The binder covers a mixed surface on the molybdenum cofactor biosynthesis protein MoaD from Halorhodospira halochloris. Nonpolar side chains from strands and loops lie alongside an acidic loop and a few other polar groups.

Target sequence: MSTTKEHIAVYIEFFGAFREYGTGVELSLESGCRAEQVKLALESTIGSGAANLLTHSVLADEEQILGPDWQLDKPAHLAILPPVSGG

Starting binder, a 76-residue minibinder: DPNSTQKRILKRLMRRLARVIKRLRRRAKRGGDEELIAELRFAKQAARAIISILKEMDDEELAEDVERFEKLVKEA

Modelled complex:
């Protein structure tokens, strides 16, 4: 039996300050992945220079803001929203 | 317009989040617990991000909506 786990396609659309890194990126992530893990994978893709921006950013889909209980269970189109300056 | 799709997404999120914040505030006044207060704080954090992005876009059609939303968030 292979040790591979199910991977799910996630498109992250870049908003605000994140637009300096492009319009968006597609990631392949393990099922059950939480929002914080998505942000870590995004950092690995766009570079460690985004670490501070990502730490305080918020993920959303078209319906809601993704909280700490959210888990990846199907293909998703997400928005990454940068923090407010001074916050 | 390159921002039109993002404006539509943010406008939808703004409207939905406003309803969420109003509901959470109402429930908190009836005897909110720590989880409800934390949920409201998280919603306001997201709302401030949306407000900041929309203000930077400087869209006159959305300006009144954004100001109303900002007032709701500050008062919640």
């Amino acid at each position: 039996m292979s040790t591979t786990k199910e991977h799910i396609a996630v498109y992250i659309e870049f908003f605000g300050a994140f637009r300096e890194y492009g319009t968006g990126v597609e990631l392949s992530l393990e099922s059950g992945c939480r929002a914080e893990q998505v942000k870590l994978a995004l950092e690995s893709t766009i570079g460690s220079g985004a670490a501070n921006l990502l730490t305080h950013s918020v993920l959303a889909d078209e319906e809601q803001i993704l909280g700490p209980d959210w888990q990846l269970d199907k293909p998703a189109h997400l928005a990454i929203l940068p923090p407010v300056s001074g916050g | 317009d390159p921002n039109s799709t993002q404006k539509r997404i943010l406008k939808r999120l703004m409207r939905r989040l406003a309803r969420v914040i109003k509901r959470l505030r109402r429930r908190a006044k009836r005897g909110g617990d720590e989880e409800l207060i934390a949920e409201l704080r998280f919603a306001k954090q997201a709302a401030r991000a949306i407000i900041s992005i929309l203000k930077e876009m400087d869209d006159e059609e959305l300006a009144e909506d954004v100001e109303r939303f900002e007032k709701l968030v500050k008062e919640a």

The binder's first helix runs from the target's E13, F15 and R19 to A60 and the loop bearing E63, Q64 and I65. Its second helix lies over the target's V58, I65 and L81. All structures and outcomes described here are model predictions, untested by experiment. Each variant is built on the best design so far and compared with it.

## Variant 1: Q6L+I53T

Q6L+I53T is predicted to be very harmful, leaving no reliable model of the complex. In the starting binder, Q6 hydrogen bonds to the target's E13, R19 and F14 backbone, while binder I53 rests against target F15. Leucine cannot form those bonds, and threonine offers less nonpolar surface. Either loss could be responsible.

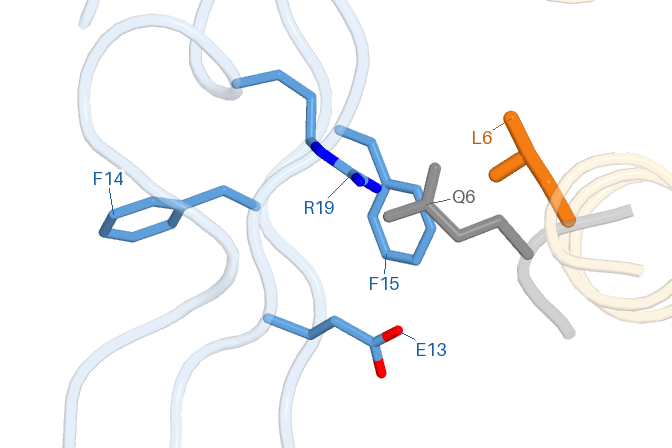
Q6L near target E13, F14, F15 and R19, with the old side chain gray, the new one orange and target residues blue. Dashes in these pictures mark polar contacts in a single prediction; the description keeps to bonds found in a majority of the models.

## Variant 2: Q6R+L13R

With Q6R+L13R, predicted binding is much weaker and the binder's placement becomes uncertain. Binder L13 normally sits against the target's A60 and Q64. A long, charged side chain may fit poorly there despite the acidic loop nearby, and an arginine at binder position 6 could repel target R19.

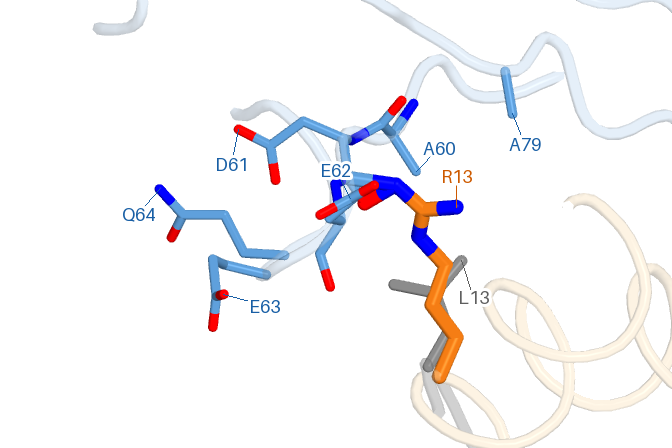
L13R beside target A60, the D61–Q64 loop and A79.

## Variant 3: L13V

L13V alone sharply decreases predicted affinity, and no dependable complex emerges. Valine is still hydrophobic, but it is shorter and branches next to the backbone. It probably cannot reach the target's A60 and Q64 as leucine does, and it is also less favorable in a helix.

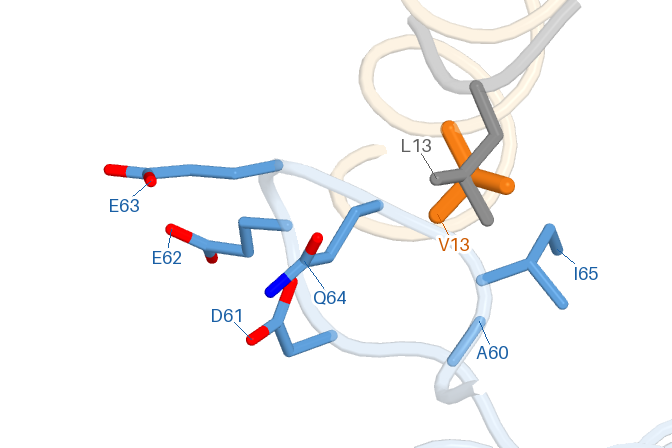
L13V with target residues A60 through I65.

## Variant 4: Q6Y+I50V

The pair Q6Y+I50V is predicted to be strongly harmful, with no well-defined binding mode. A rigid tyrosine ring is unlikely to reproduce the glutamine's hydrogen bonds around target E13 and R19. Valine also shortens the side chain that meets target L81, so the two effects cannot be separated.

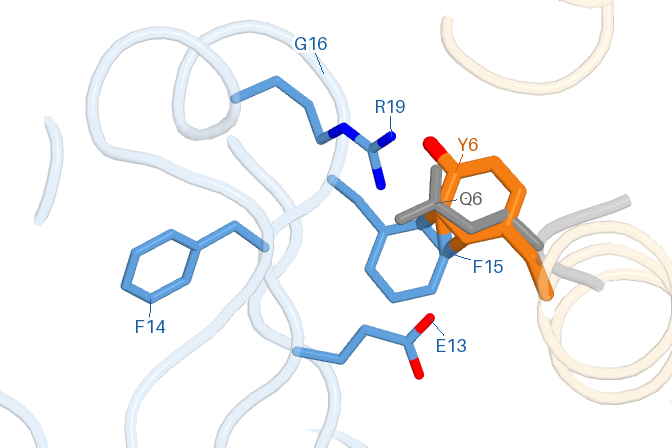
Q6Y among target E13, F14, F15, G16 and R19.

## Variant 5: I9L+L10R

Predicted binding is far weaker for I9L+L10R, and the model cannot settle on a complex. Binder I9 only grazes target E13, whereas binder L10 lies against the ring of target F15. Introducing a charge at that nonpolar contact is the likelier cause, though it is not tested alone.

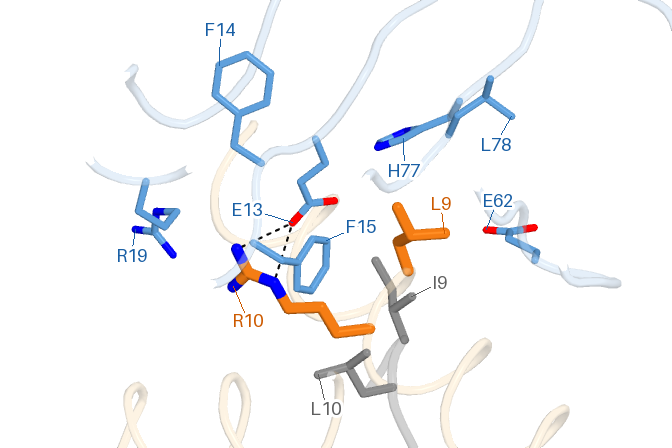
I9L+L10R with target E13, F14, F15, R19, E62, H77 and L78.

## Variant 6: A46L+A49T

A46L+A49T causes a large decrease in predicted affinity, with no trustworthy docking arrangement. Binder A46 already meets target I65 with just a methyl group, so leucine may crowd it. Threonine adds a hydroxyl where binder A49 lightly brushes the target's nonpolar L81, P82 and V84.

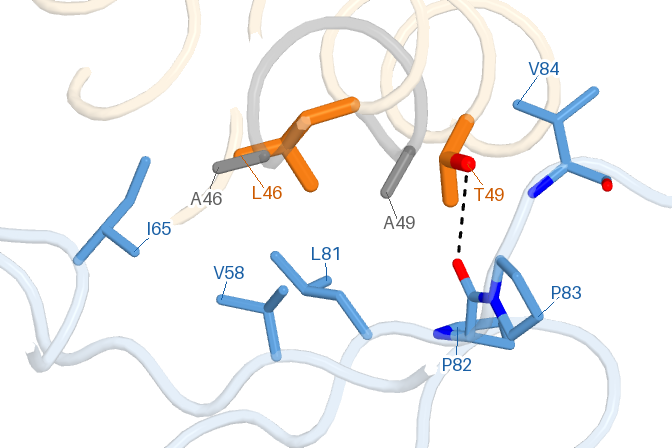
A46L+A49T opposite target V58, I65 and L81 through V84.

## Variant 7: A46E+A49S

A46E+A49S is also predicted to be very harmful, and the binding mode is again unresolved. Glutamate would bring both bulk and charge up against target I65, while serine makes binder position 49 more polar. This stretch of the second helix seems ill suited to such groups.

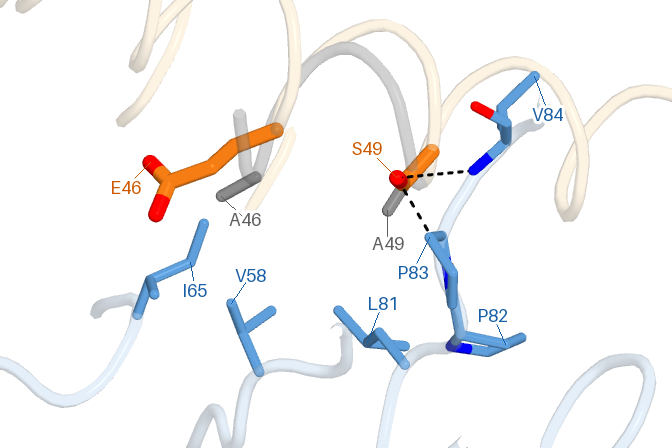
A46E+A49S facing target V58, I65 and L81 through V84.

## Variant 8: F42V

With F42V alone, predicted binding is much weaker. The binder's phenylalanine spreads across the target's V58, I65, L66 and G67, but valine keeps only a faint contact with I65. Binder Q6 also loses its hydrogen bond to target E13, suggesting that the ring helps seat the whole binder.

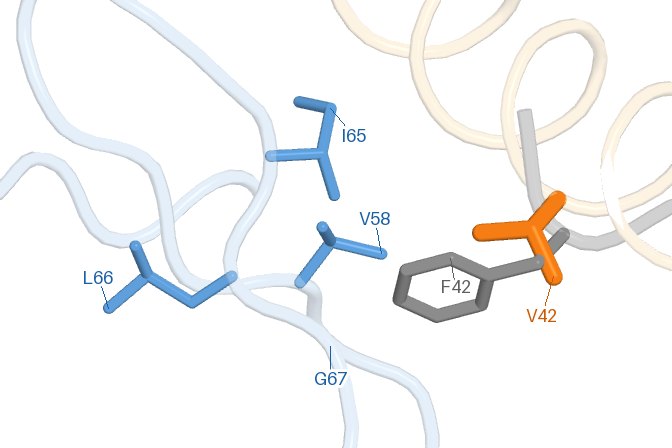
F42V over target V58, I65, L66 and G67.

## Variant 9: Q45K

Q45K greatly increases predicted affinity and is carried forward. The binder's glutamine simply leans on target V58. Lysine preserves that contact, extends to target H56 and hydrogen bonds to its backbone, probably helped by a longer, flexible chain ending in an amine. Elsewhere, binder N3 gains a hydrogen bond to target R19.

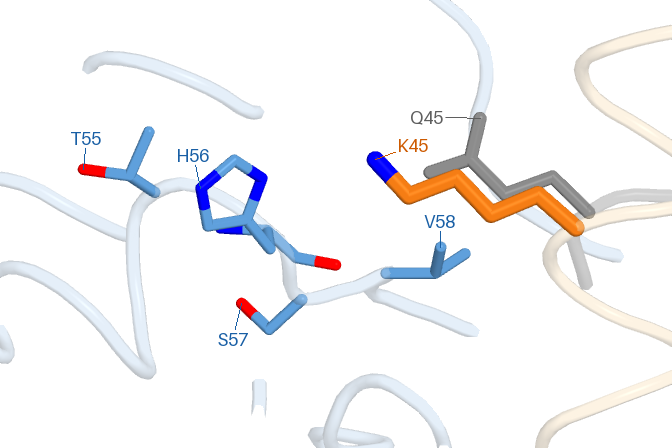
Q45K alongside target T55, H56, S57 and V58.

## Variant 10: L13S+I50D

On the Q45K background, L13S+I50D is predicted to be severely harmful, and the complex can no longer be modelled with confidence. Serine is probably too short to replace the leucine against target A60 and Q64. Aspartate places a charge beside target L81, where shedding its water would be costly.

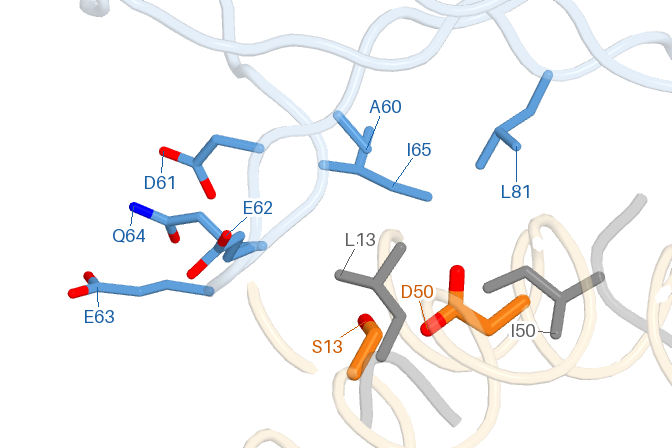
L13S+I50D with target A60 through I65 and L81.

## Variant 11: Q6S+R16N

Predicted binding is weaker with Q6S+R16N. Serine still hydrogen bonds to target E13 and touches F15, but loses the bonds to R19 and the F14 backbone. Asparagine trades the arginine's salt bridge with target E63 for backbone hydrogen bonds to E62 and E63. The binder's I9, R12 and L13 find new contacts, which apparently do not compensate.

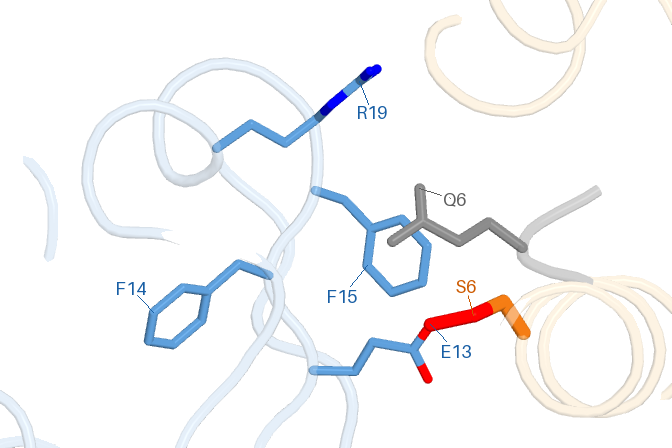
Q6S near target E13, F14, F15 and R19.

## Variant 12: L10V+L17T

L10V+L17T decreases predicted affinity. Valine maintains contact with target F15, but threonine scarcely reaches target I65, which the leucine pressed against. Contact with target L81 passes from binder I50 to I53. Both new residues are smaller and less favorable in a helix, so either could contribute.

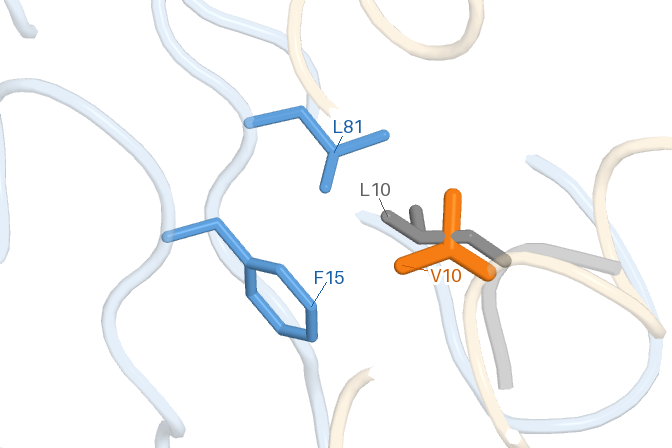
L10V with target F15 and L81.

## Variant 13: A49I+S52G

A49I+S52G is predicted to be helpful and joins Q45K in the best design so far. Where alanine made only glancing contacts, isoleucine nestles against the target's V58, L81, P82 and P83. Glycine gives up most of the serine's contact with target V84. Binder L10 and I53 gain contact with target L81, although binder K45 loses its hold on H56 and V58. Filling the nonpolar space is a plausible explanation, but neither mutation is isolated.

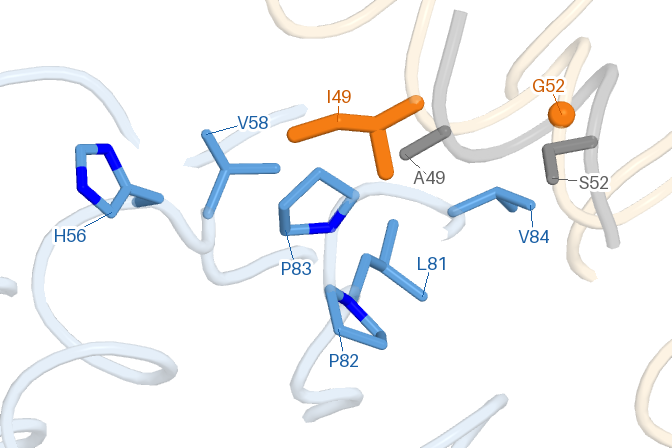
A49I+S52G with target H56, V58 and L81 through V84.

## Variant 14: R16A+L17F

For R16A+L17F, predicted binding is far weaker, and no convincing complex remains. Alanine removes the long side chain lying along target E63, while phenylalanine may be too bulky beside target I65. Their separate contributions are unknown.

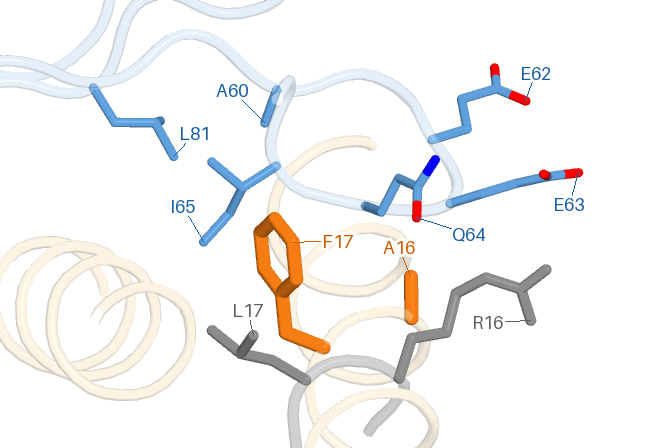
R16A+L17F near target A60, E62 through I65 and L81.

## Variant 15: L17Q+I53L

Predicted affinity increases with L17Q+I53L, and both mutations are kept. Glutamine largely relinquishes the contact with target I65, but the new leucine extends its position's reach from target L81 to P82 and V84. Binder R16 shifts from target E63 to hydrogen bond with Q64, and binder I9 meets target E62. The broader nonpolar contact may explain the gain, although the glutamine could also assist these rearrangements.

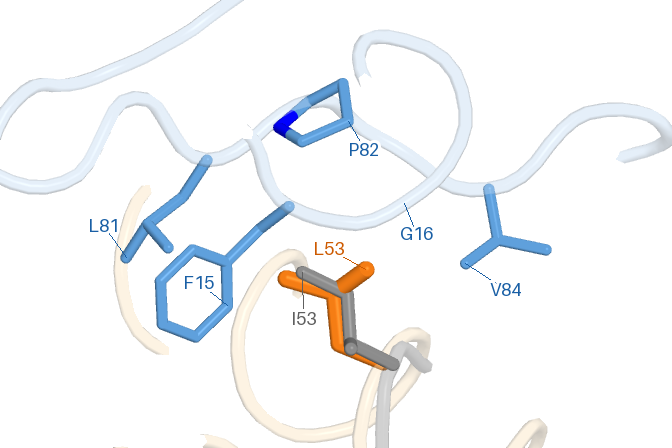
I53L among target F15, G16, L81, P82 and V84.

## Variant 16: R8K+F42Y

R8K+F42Y is predicted to be harmless, but offers no clear gain and is not retained. Neither residue at binder position 8 makes lasting contact with the target. Tyrosine keeps the ring against target V58 and I65, exchanging contact with G67 for a hydrogen bond to the L66 backbone, apparently an even trade.

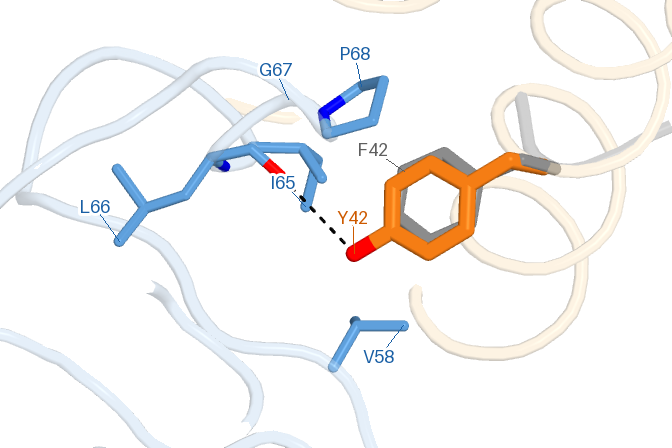
F42Y beside target V58 and I65 through P68.

## Variant 17: L10W+F42Y

L10W+F42Y makes predicted binding much weaker. Tyrosine behaves as it does in the preceding variant, which points to tryptophan as the likely cause. The larger side chain still touches target F15, but binder Q6 loses its hydrogen bonds to the target's E13, F14 and R19. The added bulk may displace this end of the helix.

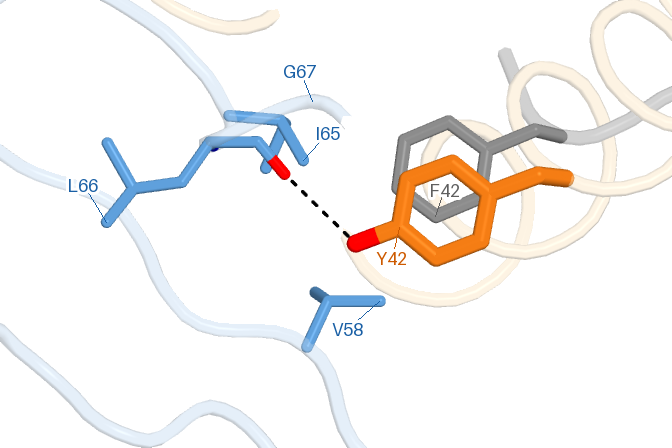
F42Y with target V58, I65, L66 and G67.

## Variant 18: L13A

L13A alone is predicted to be highly harmful. The binder's leucine lies against the target's A60, E63 and Q64, whereas alanine makes no persistent contact. Binder Q6 also loses its bond to target R19, and binder I9 leaves target E62. Because alanine favors helices, lost side-chain reach is the more likely explanation.

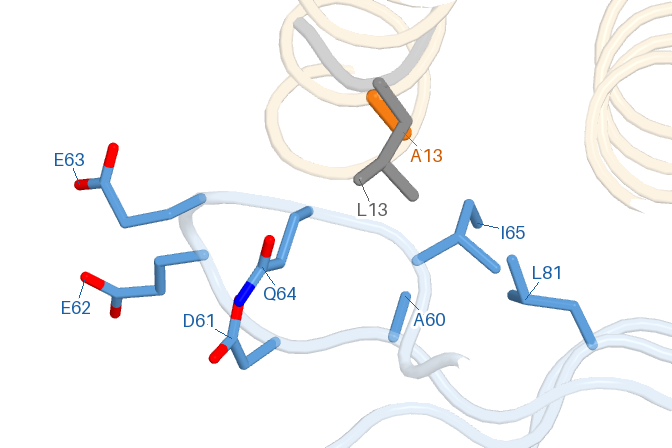
L13A opposite target A60 through I65 and L81.

## What the target asks of a binder

The best design overall is variant 15, carrying L17Q+Q45K+A49I+S52G+I53L. Its interface is modelled with confidence, and its predicted binding is much stronger than that of the starting binder.

Final sequence: DPNSTQKRILKRLMRRQARVIKRLRRRAKRGGDEELIAELRFAKKAARIIIGLLKEMDDEELAEDVERFEKLVKEA

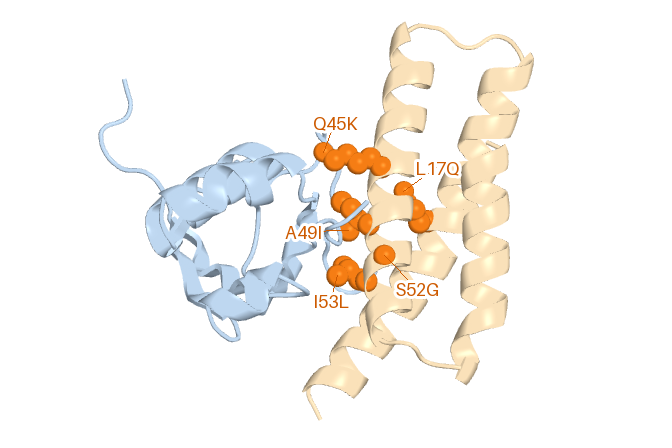
The final complex, with the target pale blue, the binder pale orange and side chains that differ from the start as orange spheres.

On the binder's first helix, the predictions favor glutamine at position 6 to hydrogen bond with the target's E13, F14 backbone and R19, and leucine at 10 against target F15. Leucine at 13, reaching target A60 and Q64, is especially well supported. Arginine at 16 suits the adjacent polar loop, and position 17 can accept glutamine.

On the second helix, they favor phenylalanine or tyrosine at 42 over target V58 and I65, and lysine at 45 near target H56. Alanine at 46 and isoleucine at 50 fit against target I65, while isoleucine at 49 and leucine at 53 cover the nonpolar stretch from target L81 to V84.

The clearest changes to avoid are smaller side chains at binder positions 13 and 42. Evidence from paired mutations also argues against replacing Q6, adding bulk at 10 or 46, and placing charges at 10, 13, 46 or 50.